# A nanobody against a RelE/ParE toxin from Maricaulis

The surface this nanobody covers is mostly helical, with a short strand along one edge, and it mixes hydrophobic side chains with polar and charged ones. It belongs to a RelE/ParE family toxin of a type II toxin-antitoxin system in Maricaulis, and the sequence shown may be just one domain of the protein.

Target sequence: MGRDWRLTPLAEQSLREIARWTIETFGQNQAAAYMNDLIARCSELANGQAFEQNCSQLVDSAMPEDMCFSRCGQHFIVFVRDSDFVTIIEILHARSNLPARLSNLGEK

Starting nanobody: QVQLVESGGALVQPGGSLRLSCAASGFTVRKANMRWYRQAPGKEREWVAGMFPFVGITSYEDSVKGRFTISRDDARNTVYLQMNSLKPEDTAVYYCNVYTSTEYWGQGTQVTVSS

In silico complex, binder last:
């Protein structure tokens, strides 16, 4: 069974933008498949079944100790884990400046 | 363990409206790609509408765009298809569909639009 998982409003907005762009670029069928991949990865992370890295390994600034990321396709899923939930904080494009983006998330 | 149960199909006159329901169990509709398909007599099953997980972005087949609206009630774990301005060519069995690691279908509900 594993933990449940949820999205922050920021992560939901990012998912909306990803879905929109993927539909426009590749059509409805490929967008649905890609969205399913992202959702499946969230479940795998909640179950402890996906590779993840601690964000502190990429940035020297003070980060929440439990903030991690995992790559899925063209995106990084940034999340925190507690005893009950995996909370998806943000979904960032792989071509973004990941250290800078993570530093901004950690300051919130 | 996934189950999808459609309801709301009926006989209606052209120009009429119906709302179809798809009650889901075994998964959370908010976390899934939810879709409606239809199959008219003698034809292949065709996609009608879809709703993407969480964000509620919807998409529609061209012939129903502006007339049909897919929606979701997360508290009831139910997906709806509101069908307005119905035409005889909308006559079909309507199926609820979800794709996760595999594809699941409901039993279908008959919609008949007849003058």
């Amino acid at each position: 069974m594993g933990r449940d998982w949820r999205l922050t409003p920021l992560a939901e907005q990012s998912l909306r933008e990803i879905a929109r762009w993927t539909i426009e670029t590749f059509g409805q069928n490929q967008a649905a498949a890609y969205m399913n991949d992202l959702i499946a990865r969230c479940s795998e992370l909640a179950n402890g079944q996906a590779f993840e890295q601690n964000c502190s390994q990429l940035v020297d600034s003070a980060m929440p100790e439990d903030m991690c990321f995992s790559r899925c396709g063209q995106h990084f899923i940034v999340f925190v884990r507690d005893s009950d939930f995996v909370t998806i904080i943000e979904i960032l494009h792989a071509r973004s400046n990941l250290p800078a983006r993570l530093s901004n998330l950690g300051e919130k | 363990q996934v189950q999808l149960v459609e309801s709301g199909g009926a006989l209606v006159q052209p120009g009429g409206s119906l709302r179809l329901s798809c009650a889901a169990s075994g998964f959370t509709v908010r976390k899934a790609n939810m879709r409606w398909y239809r199959q008219a007599p003698g034809k292949e099953r065709e996609w009608v509408a879809g709703m993407f997980p969480f964000v509620g972005i919807t998409s529609y087949e061209d012939s129903v765009k502006g007339r049909f609206t897919i929606s979701r009630d997360d508290a009831r774990n139910t997906v709806y298809l509101q069908m307005n301005s119905l035409k005889p060519e909308d006559t079909a069995v309507y199926y609820c569909n979800v794709y996760t690691s595999t594809e699941y279908w409901g039993q279908g509900t008959q919609v008949t639009v007849s003058s």

All structures and outcomes here are computed predictions, and none has been measured. Numbering runs sequentially along each chain and follows no antibody scheme.

At the start, the binder's CDR1 meets the target's strand at D4 and W5 and its helices at E12 and A32. CDR2 spreads across the helical face, and CDR3 reaches the target's N36. Each step makes one or more swaps in the binder and is compared with the parent sequence, meaning the best design up to that point.

## The strand edge and the neighbouring helix

Step 1 makes K31→F in CDR1, and the modelled interaction gets much weaker. The lysine forms a salt bridge with the target's D4, donates a hydrogen bond to the W5 backbone and rests against W5. With phenylalanine, the binder has no reliable placement. A ring with neither charge nor donor probably cannot replace those polar links.

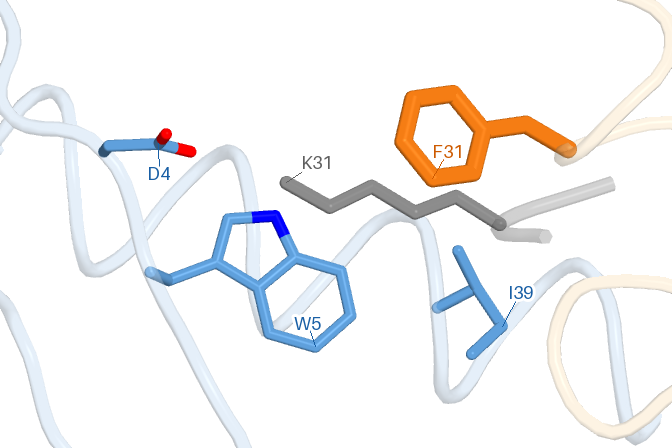
K31→F beside the target's D4, W5 and I39, with the old side chain gray, the new one orange and target residues blue. Dashes in these pictures mark polar contacts in a single prediction; the description keeps to bonds found in a majority of the models.

Step 2 combines N33→Y, F54→L, I57→V and T100→S, and is predicted to strengthen binding. Binder position 33 trades a hydrogen bond to the target's A32 backbone for one to Q28, while lying against A32. L54 keeps the target's W5, L15 and I39 but gives up L7, and V57 adds R16 and A19 to its contact with R20. Position 100 still only grazes the target's N36.

Elsewhere, the binder's R35 gains hydrogen bonds to Q28 and N29 and its S59 meets I23, although K31 loses its bond to the W5 backbone. Smaller CDR2 side chains may let the loop settle against the helices, but no single swap can take the credit. All four carry forward.

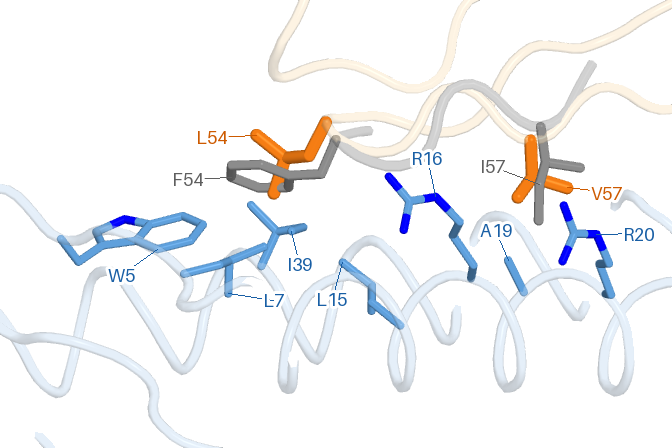
F54→L and I57→V among the target's W5, L7, L15, R16, A19, R20 and I39.

Step 3 pairs K31→R with S101→G, and the modelled interaction gets stronger. Arginine keeps the salt bridge to the target's D4 and recovers both the backbone hydrogen bond and the close contact with W5. Its broad guanidinium group plausibly serves both partners at once. G101 brushes the target's N36, where serine had no lasting contact, and the binder's Y37 gains a hydrogen bond to Q28. The swaps are not tested separately, and both join the parent sequence.

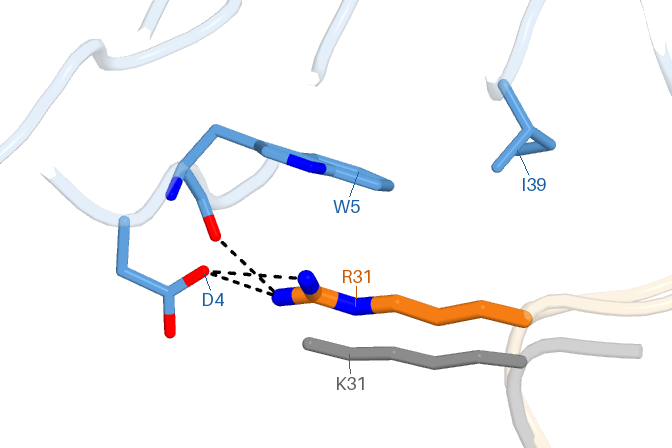
K31→R with the target's D4, W5 and I39.

Step 4, V55→T with V57→Q in CDR2, is expected to hurt badly. V55 lies against the target's E12, L15 and R16, and V57 against R16, A19 and R20. The variant cannot be docked with confidence. Even charged target residues offer hydrocarbon stems, and polar replacements may cover these poorly, though either swap could be responsible.

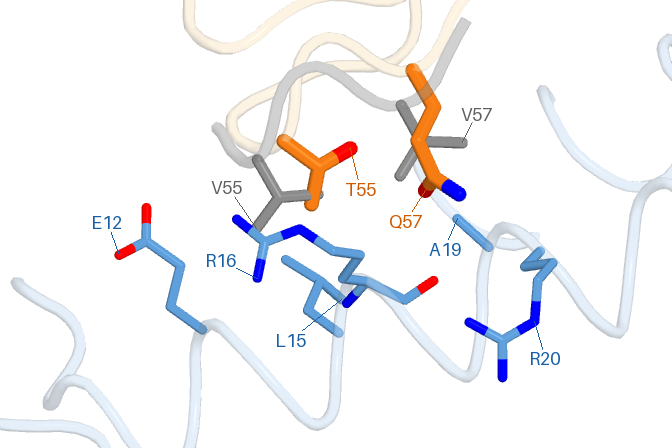
V55→T and V57→Q near the target's E12, L15, R16, A19 and R20.

Step 5 tries R31→G alone, which is predicted to weaken binding sharply. The links to the target's D4 and W5 vanish, and glycine makes no stable contact of its own. The binder's W47 also loses its hydrogen bond to Q28, P53 leaves M35 and L54 leaves L7. Together with step 1, this suggests that a basic side chain here helps hold the wider interface in place.

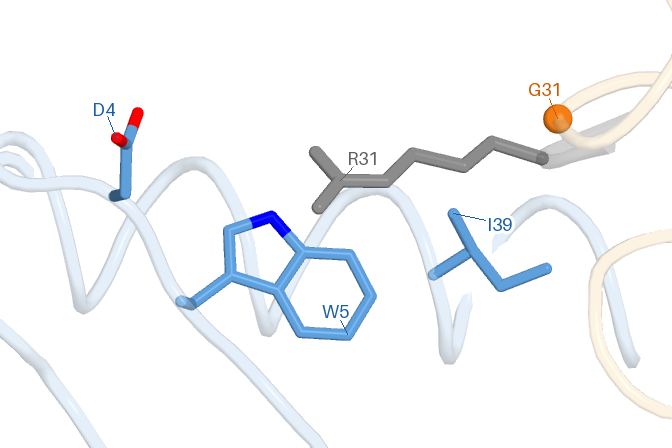
R31→G next to the target's D4, W5 and I39.

## The helix face around the target's A32

In step 6, Y99→L in CDR3 leaves the modelled interaction far weaker. Tyrosine lies along the target's A33 and N36. Leucine touches A32 instead and forms a hydrogen bond to N36 through its own backbone. A shorter, wholly nonpolar side chain may suit this spot less well, but the contacts do not account for so large a drop.

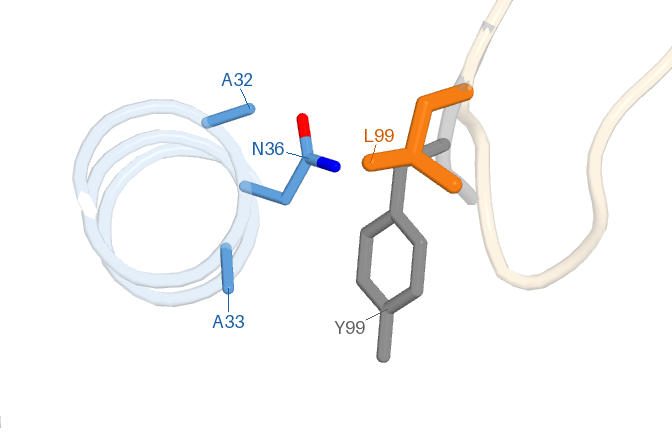
Y99→L with the target's A32, A33 and N36.

Step 7 brings together R31→W, F52→M, V55→L and G101→Y, and is expected to hurt severely. No trustworthy complex emerges. The swaps remove the charge facing the target's D4, replace the ring covering A19, I23, A31 and M35, and add bulk near L15 and N36. Losing the binder's R31 may be enough, given step 5, but the other swaps could contribute.

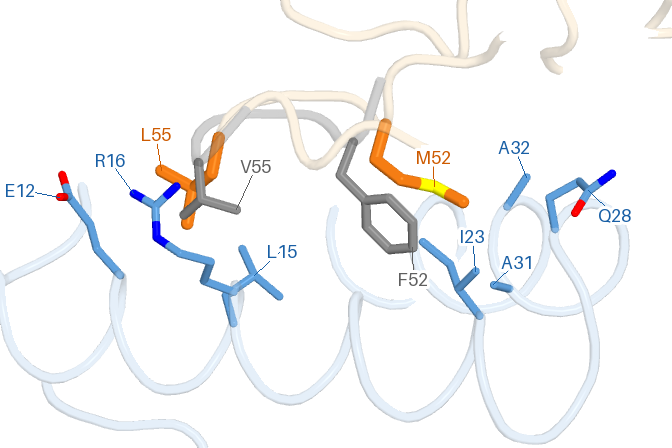
F52→M and V55→L among the target's E12, L15, R16, I23, Q28, A31 and A32.

Step 8 makes Y33→L and F52→W, and the modelled interaction again gets much weaker. In the parent sequence, Y33 rests on the target's A32 and F52 covers the adjoining hydrophobic patch. The new arrangement is too uncertain to yield contacts. Tryptophan may crowd the patch, or leucine may be a poor substitute for a flat ring.

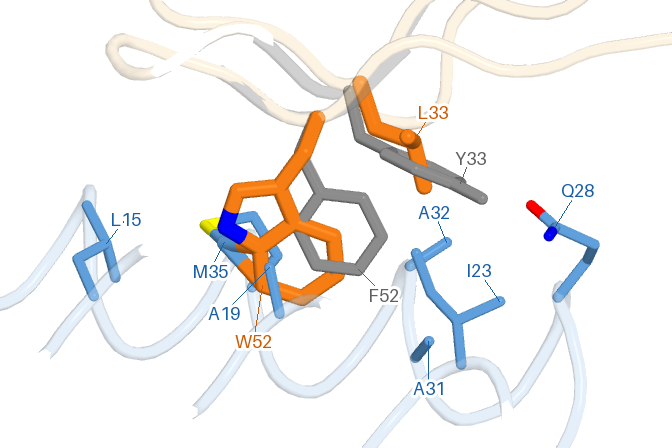
F52→W and Y33→L with the target's L15, A19, I23, Q28, A31, A32 and M35.

Step 9, the single swap F52→S, is predicted to strengthen binding. Phenylalanine's contacts with the target's A19, I23, A31 and M35 shrink to a light touch on A19 and M35, and the binder's Y37 loses its hydrogen bond to Q28. These losses do not explain a gain. However, the binder's Y33 now covers the target's A31 and M35 as well as A32, so the smaller residue may make room for a better fit. S52 carries forward.

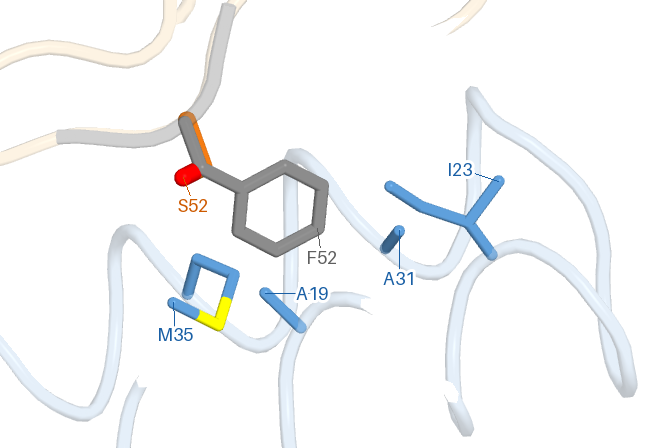
F52→S facing the target's A19, I23, A31 and M35.

## The target's I23 and the CDR1 and CDR2 contacts

Step 10 makes S59→D in CDR2, and the modelled interaction is essentially unchanged. Aspartate touches the target's I23 just as serine does, with no new salt bridge. The position seems to accept either small polar residue, and the parent sequence keeps serine.

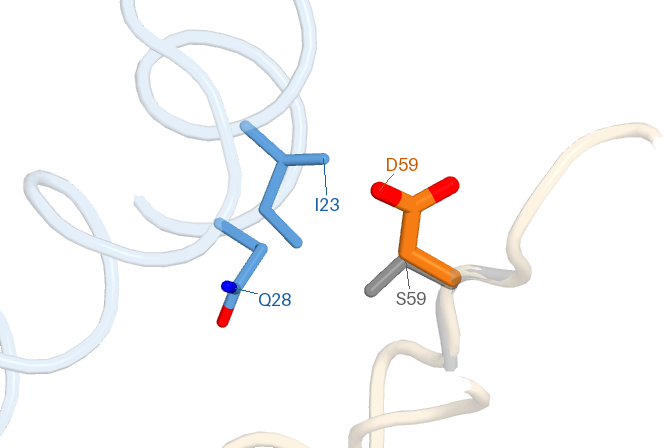
S59→D beside the target's I23 and Q28.

Step 11, R31→Y with V55→Y, is predicted to weaken binding greatly. Y31 still touches the target's W5 but has neither the D4 salt bridge nor the backbone hydrogen bond. Y55 retains only E12, dropping L15 and R16, and the binder's L54 comes away from W5, L15 and I39. The lost charge and a ring that may lift CDR2 off the target are both plausible causes.

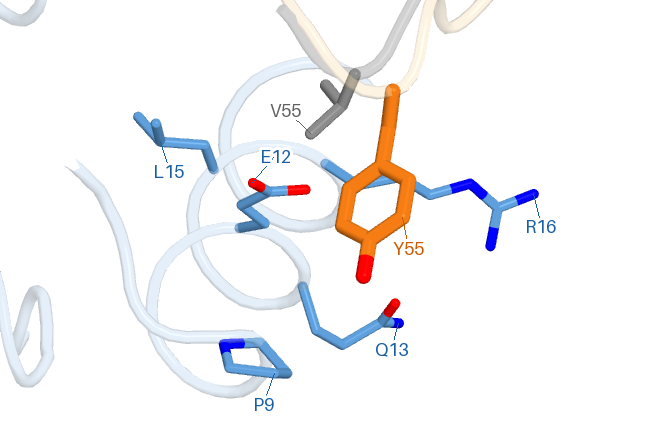
V55→Y near the target's P9, E12, Q13, L15 and R16.

Step 12 pairs R35→L with S59→Y and is expected to hurt a great deal. The binder's R35 hydrogen-bonds to the target's Q28 and N29 and lies against A32, while S59 touches I23. The variant finds no dependable binding position. Leucine cannot make those hydrogen bonds, and tyrosine may be too large beside I23, so the cause remains open.

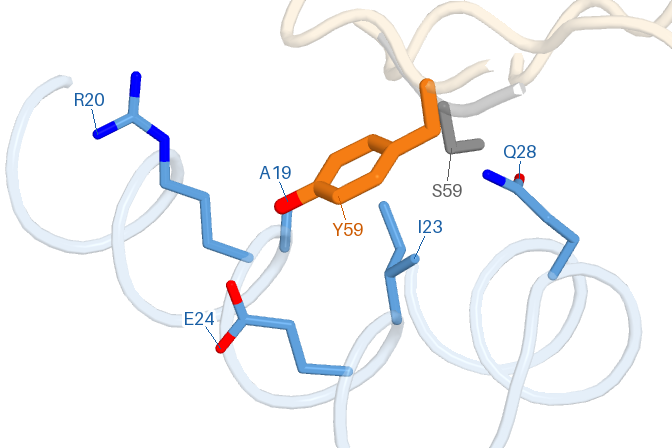
S59→Y with the target's A19, R20, I23, E24 and Q28.

Step 13 restores starting residues through R31→K, Y33→N, V57→I and G101→S, and the modelled interaction gets far weaker. Lysine keeps the salt bridge to the target's D4 but loses W5. N33 stays against the target's A32 and hydrogen-bonds to its backbone and to N36, while leaving A31 and M35. I57 touches the same residues as valine, S101 drifts from N36, and the binder's Y99 picks up A32. The new polar bonds apparently fail to offset the lost packing.

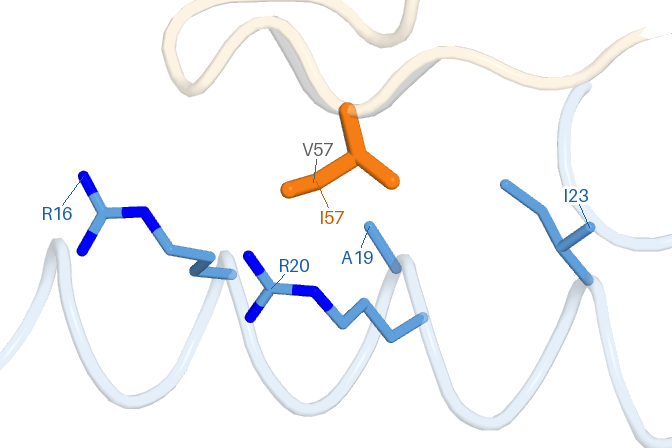
V57→I against the target's R16, A19, R20 and I23.

Step 14 reverses step 2 with Y33→N, L54→F, V57→I and S100→T, and is predicted to weaken binding markedly. N33 again bonds to the target's A32 backbone and abandons A31 and M35. F54 reaches the target's W5 and I39 but misses L7 and L15, both of which leucine now touches. The binder's R31 loses W5, Y99 gains A32, and positions 57 and 100 keep their partners. Y33→N and V57→I are common to this step and the previous one. The contacts point more toward position 33, though neither swap is isolated.

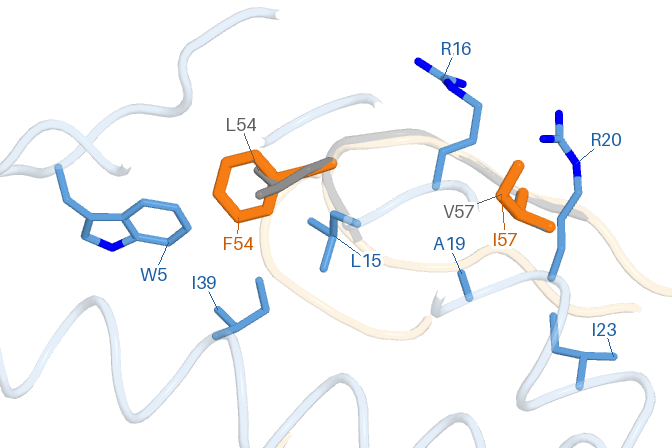
V57→I and L54→F among the target's W5, L15, R16, A19, R20, I23 and I39.

## The central ring, CDR3 and the CDR2 tip

Step 15, Y33→F, is expected neither to help nor to hurt. Phenylalanine keeps the target's A31, A32 and M35 and adds I23, which the binder's S59 releases. The ring therefore seems to matter more than the hydroxyl. Tyrosine stays.

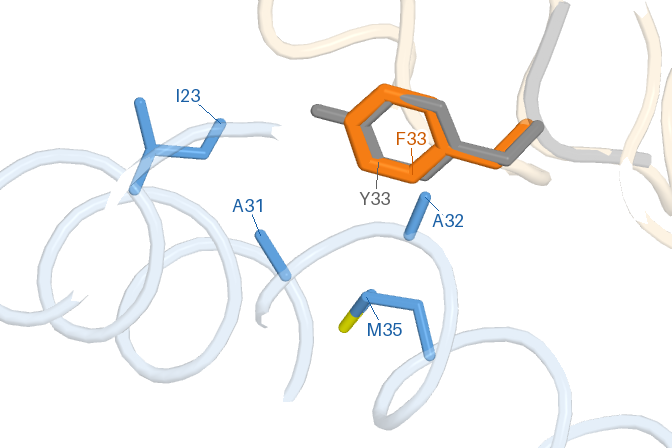
Y33→F over the target's I23, A31, A32 and M35.

Step 16 makes S100→T, with no appreciable change in predicted binding. Both residues merely skim the target's N36, which suggests this swap contributes little to the loss in step 14. The parent sequence retains serine.

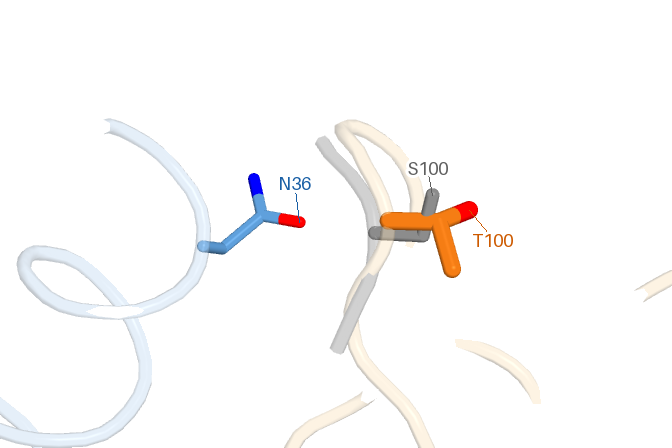
S100→T beside the target's N36.

With Y99→R in step 17, the modelled interaction holds about level. Arginine gives up tyrosine's packing against the target's A33 and N36 and forms a hydrogen bond to N36 through its backbone. Leucine makes the same bond in step 6, so that bond cannot explain the difference. A long side chain with a polar end may be what suits this position. Tyrosine is kept.

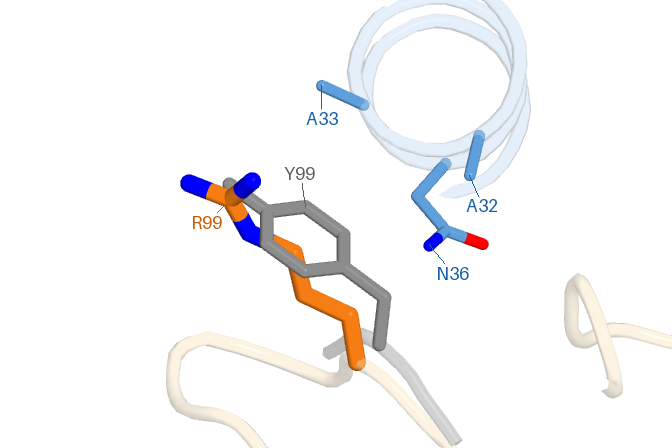
Y99→R with the target's A32, A33 and N36.

Step 18 combines L54→H and V55→Y, and is expected to hurt heavily. The binder shifts to a different pose. H54 leaves the target's W5, L7, L15 and I39 for S96, and Y55 leaves E12, L15 and R16 for R95. The binder's V57 and S59 also lose R20 and I23. A polar ring beside a bulky one probably fits the original hydrophobic surface poorly, although their effects are not separated.

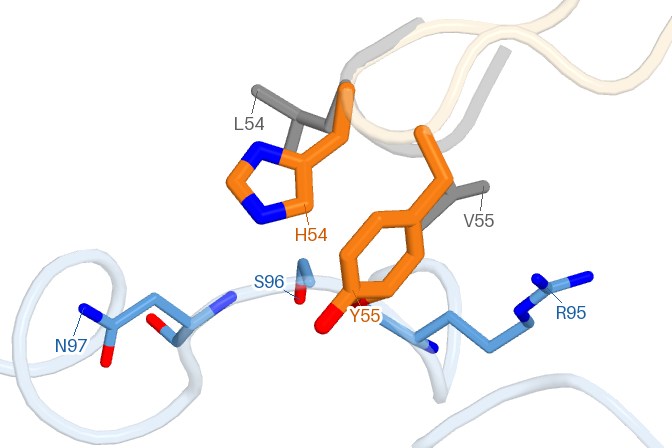
L54→H and V55→Y with the target's R95, S96 and N97, the old binder laid onto the new pose.

## What this target wants from a binder

The best design is the one from step 9, carrying K31→R, N33→Y, F52→S, F54→L, I57→V, T100→S and S101→G. It is predicted to bind far more strongly than the start, with a confidently modelled interface.

Final nanobody: QVQLVESGGALVQPGGSLRLSCAASGFTVRRAYMRWYRQAPGKEREWVAGMSPLVGVTSYEDSVKGRFTISRDDARNTVYLQMNSLKPEDTAVYYCNVYSGTEYWGQGTQVTVSS

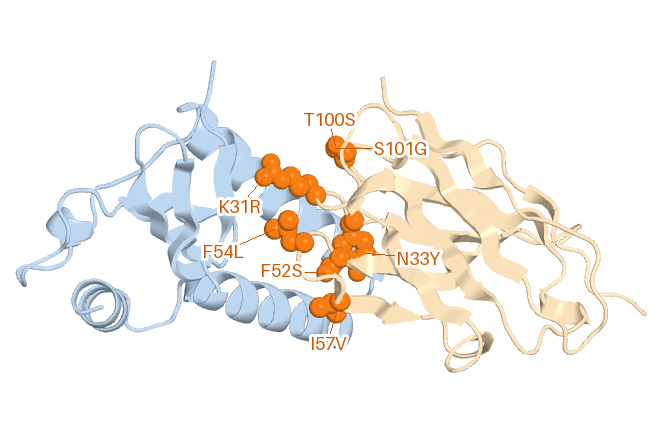
The whole final complex, with the target pale blue, the binder pale orange and side chains that differ from the start as orange spheres.

The predictions favor a basic side chain at binder position 31, with arginine engaging both D4 and W5 on the target's strand. They favor an aromatic ring at 33, tyrosine or phenylalanine, over the target's A31, A32 and M35, with a small serine at 52 nearby.

In CDR2, the favored pattern is compact and hydrophobic. P53 and L54 cover the patch formed by the target's W5, L7, L15, M35 and I39, while V55 and V57 follow the helix from E12 to R20. The binder's R35 and framework W47 supply hydrogen bonds to the target's Q28, and R35 also reaches N29. There is some freedom at binder positions 59 (serine or aspartate), 99 (tyrosine or arginine) and 100 (serine or threonine).

The clearest things to avoid are phenylalanine or glycine at 31 and leucine at 99, each predicted to weaken binding greatly on its own. The predictions also disfavor polar or bulkier residues at 54, 55 and 57, loss of the ring at 33, and loss of R35, although that evidence comes only from combined swaps.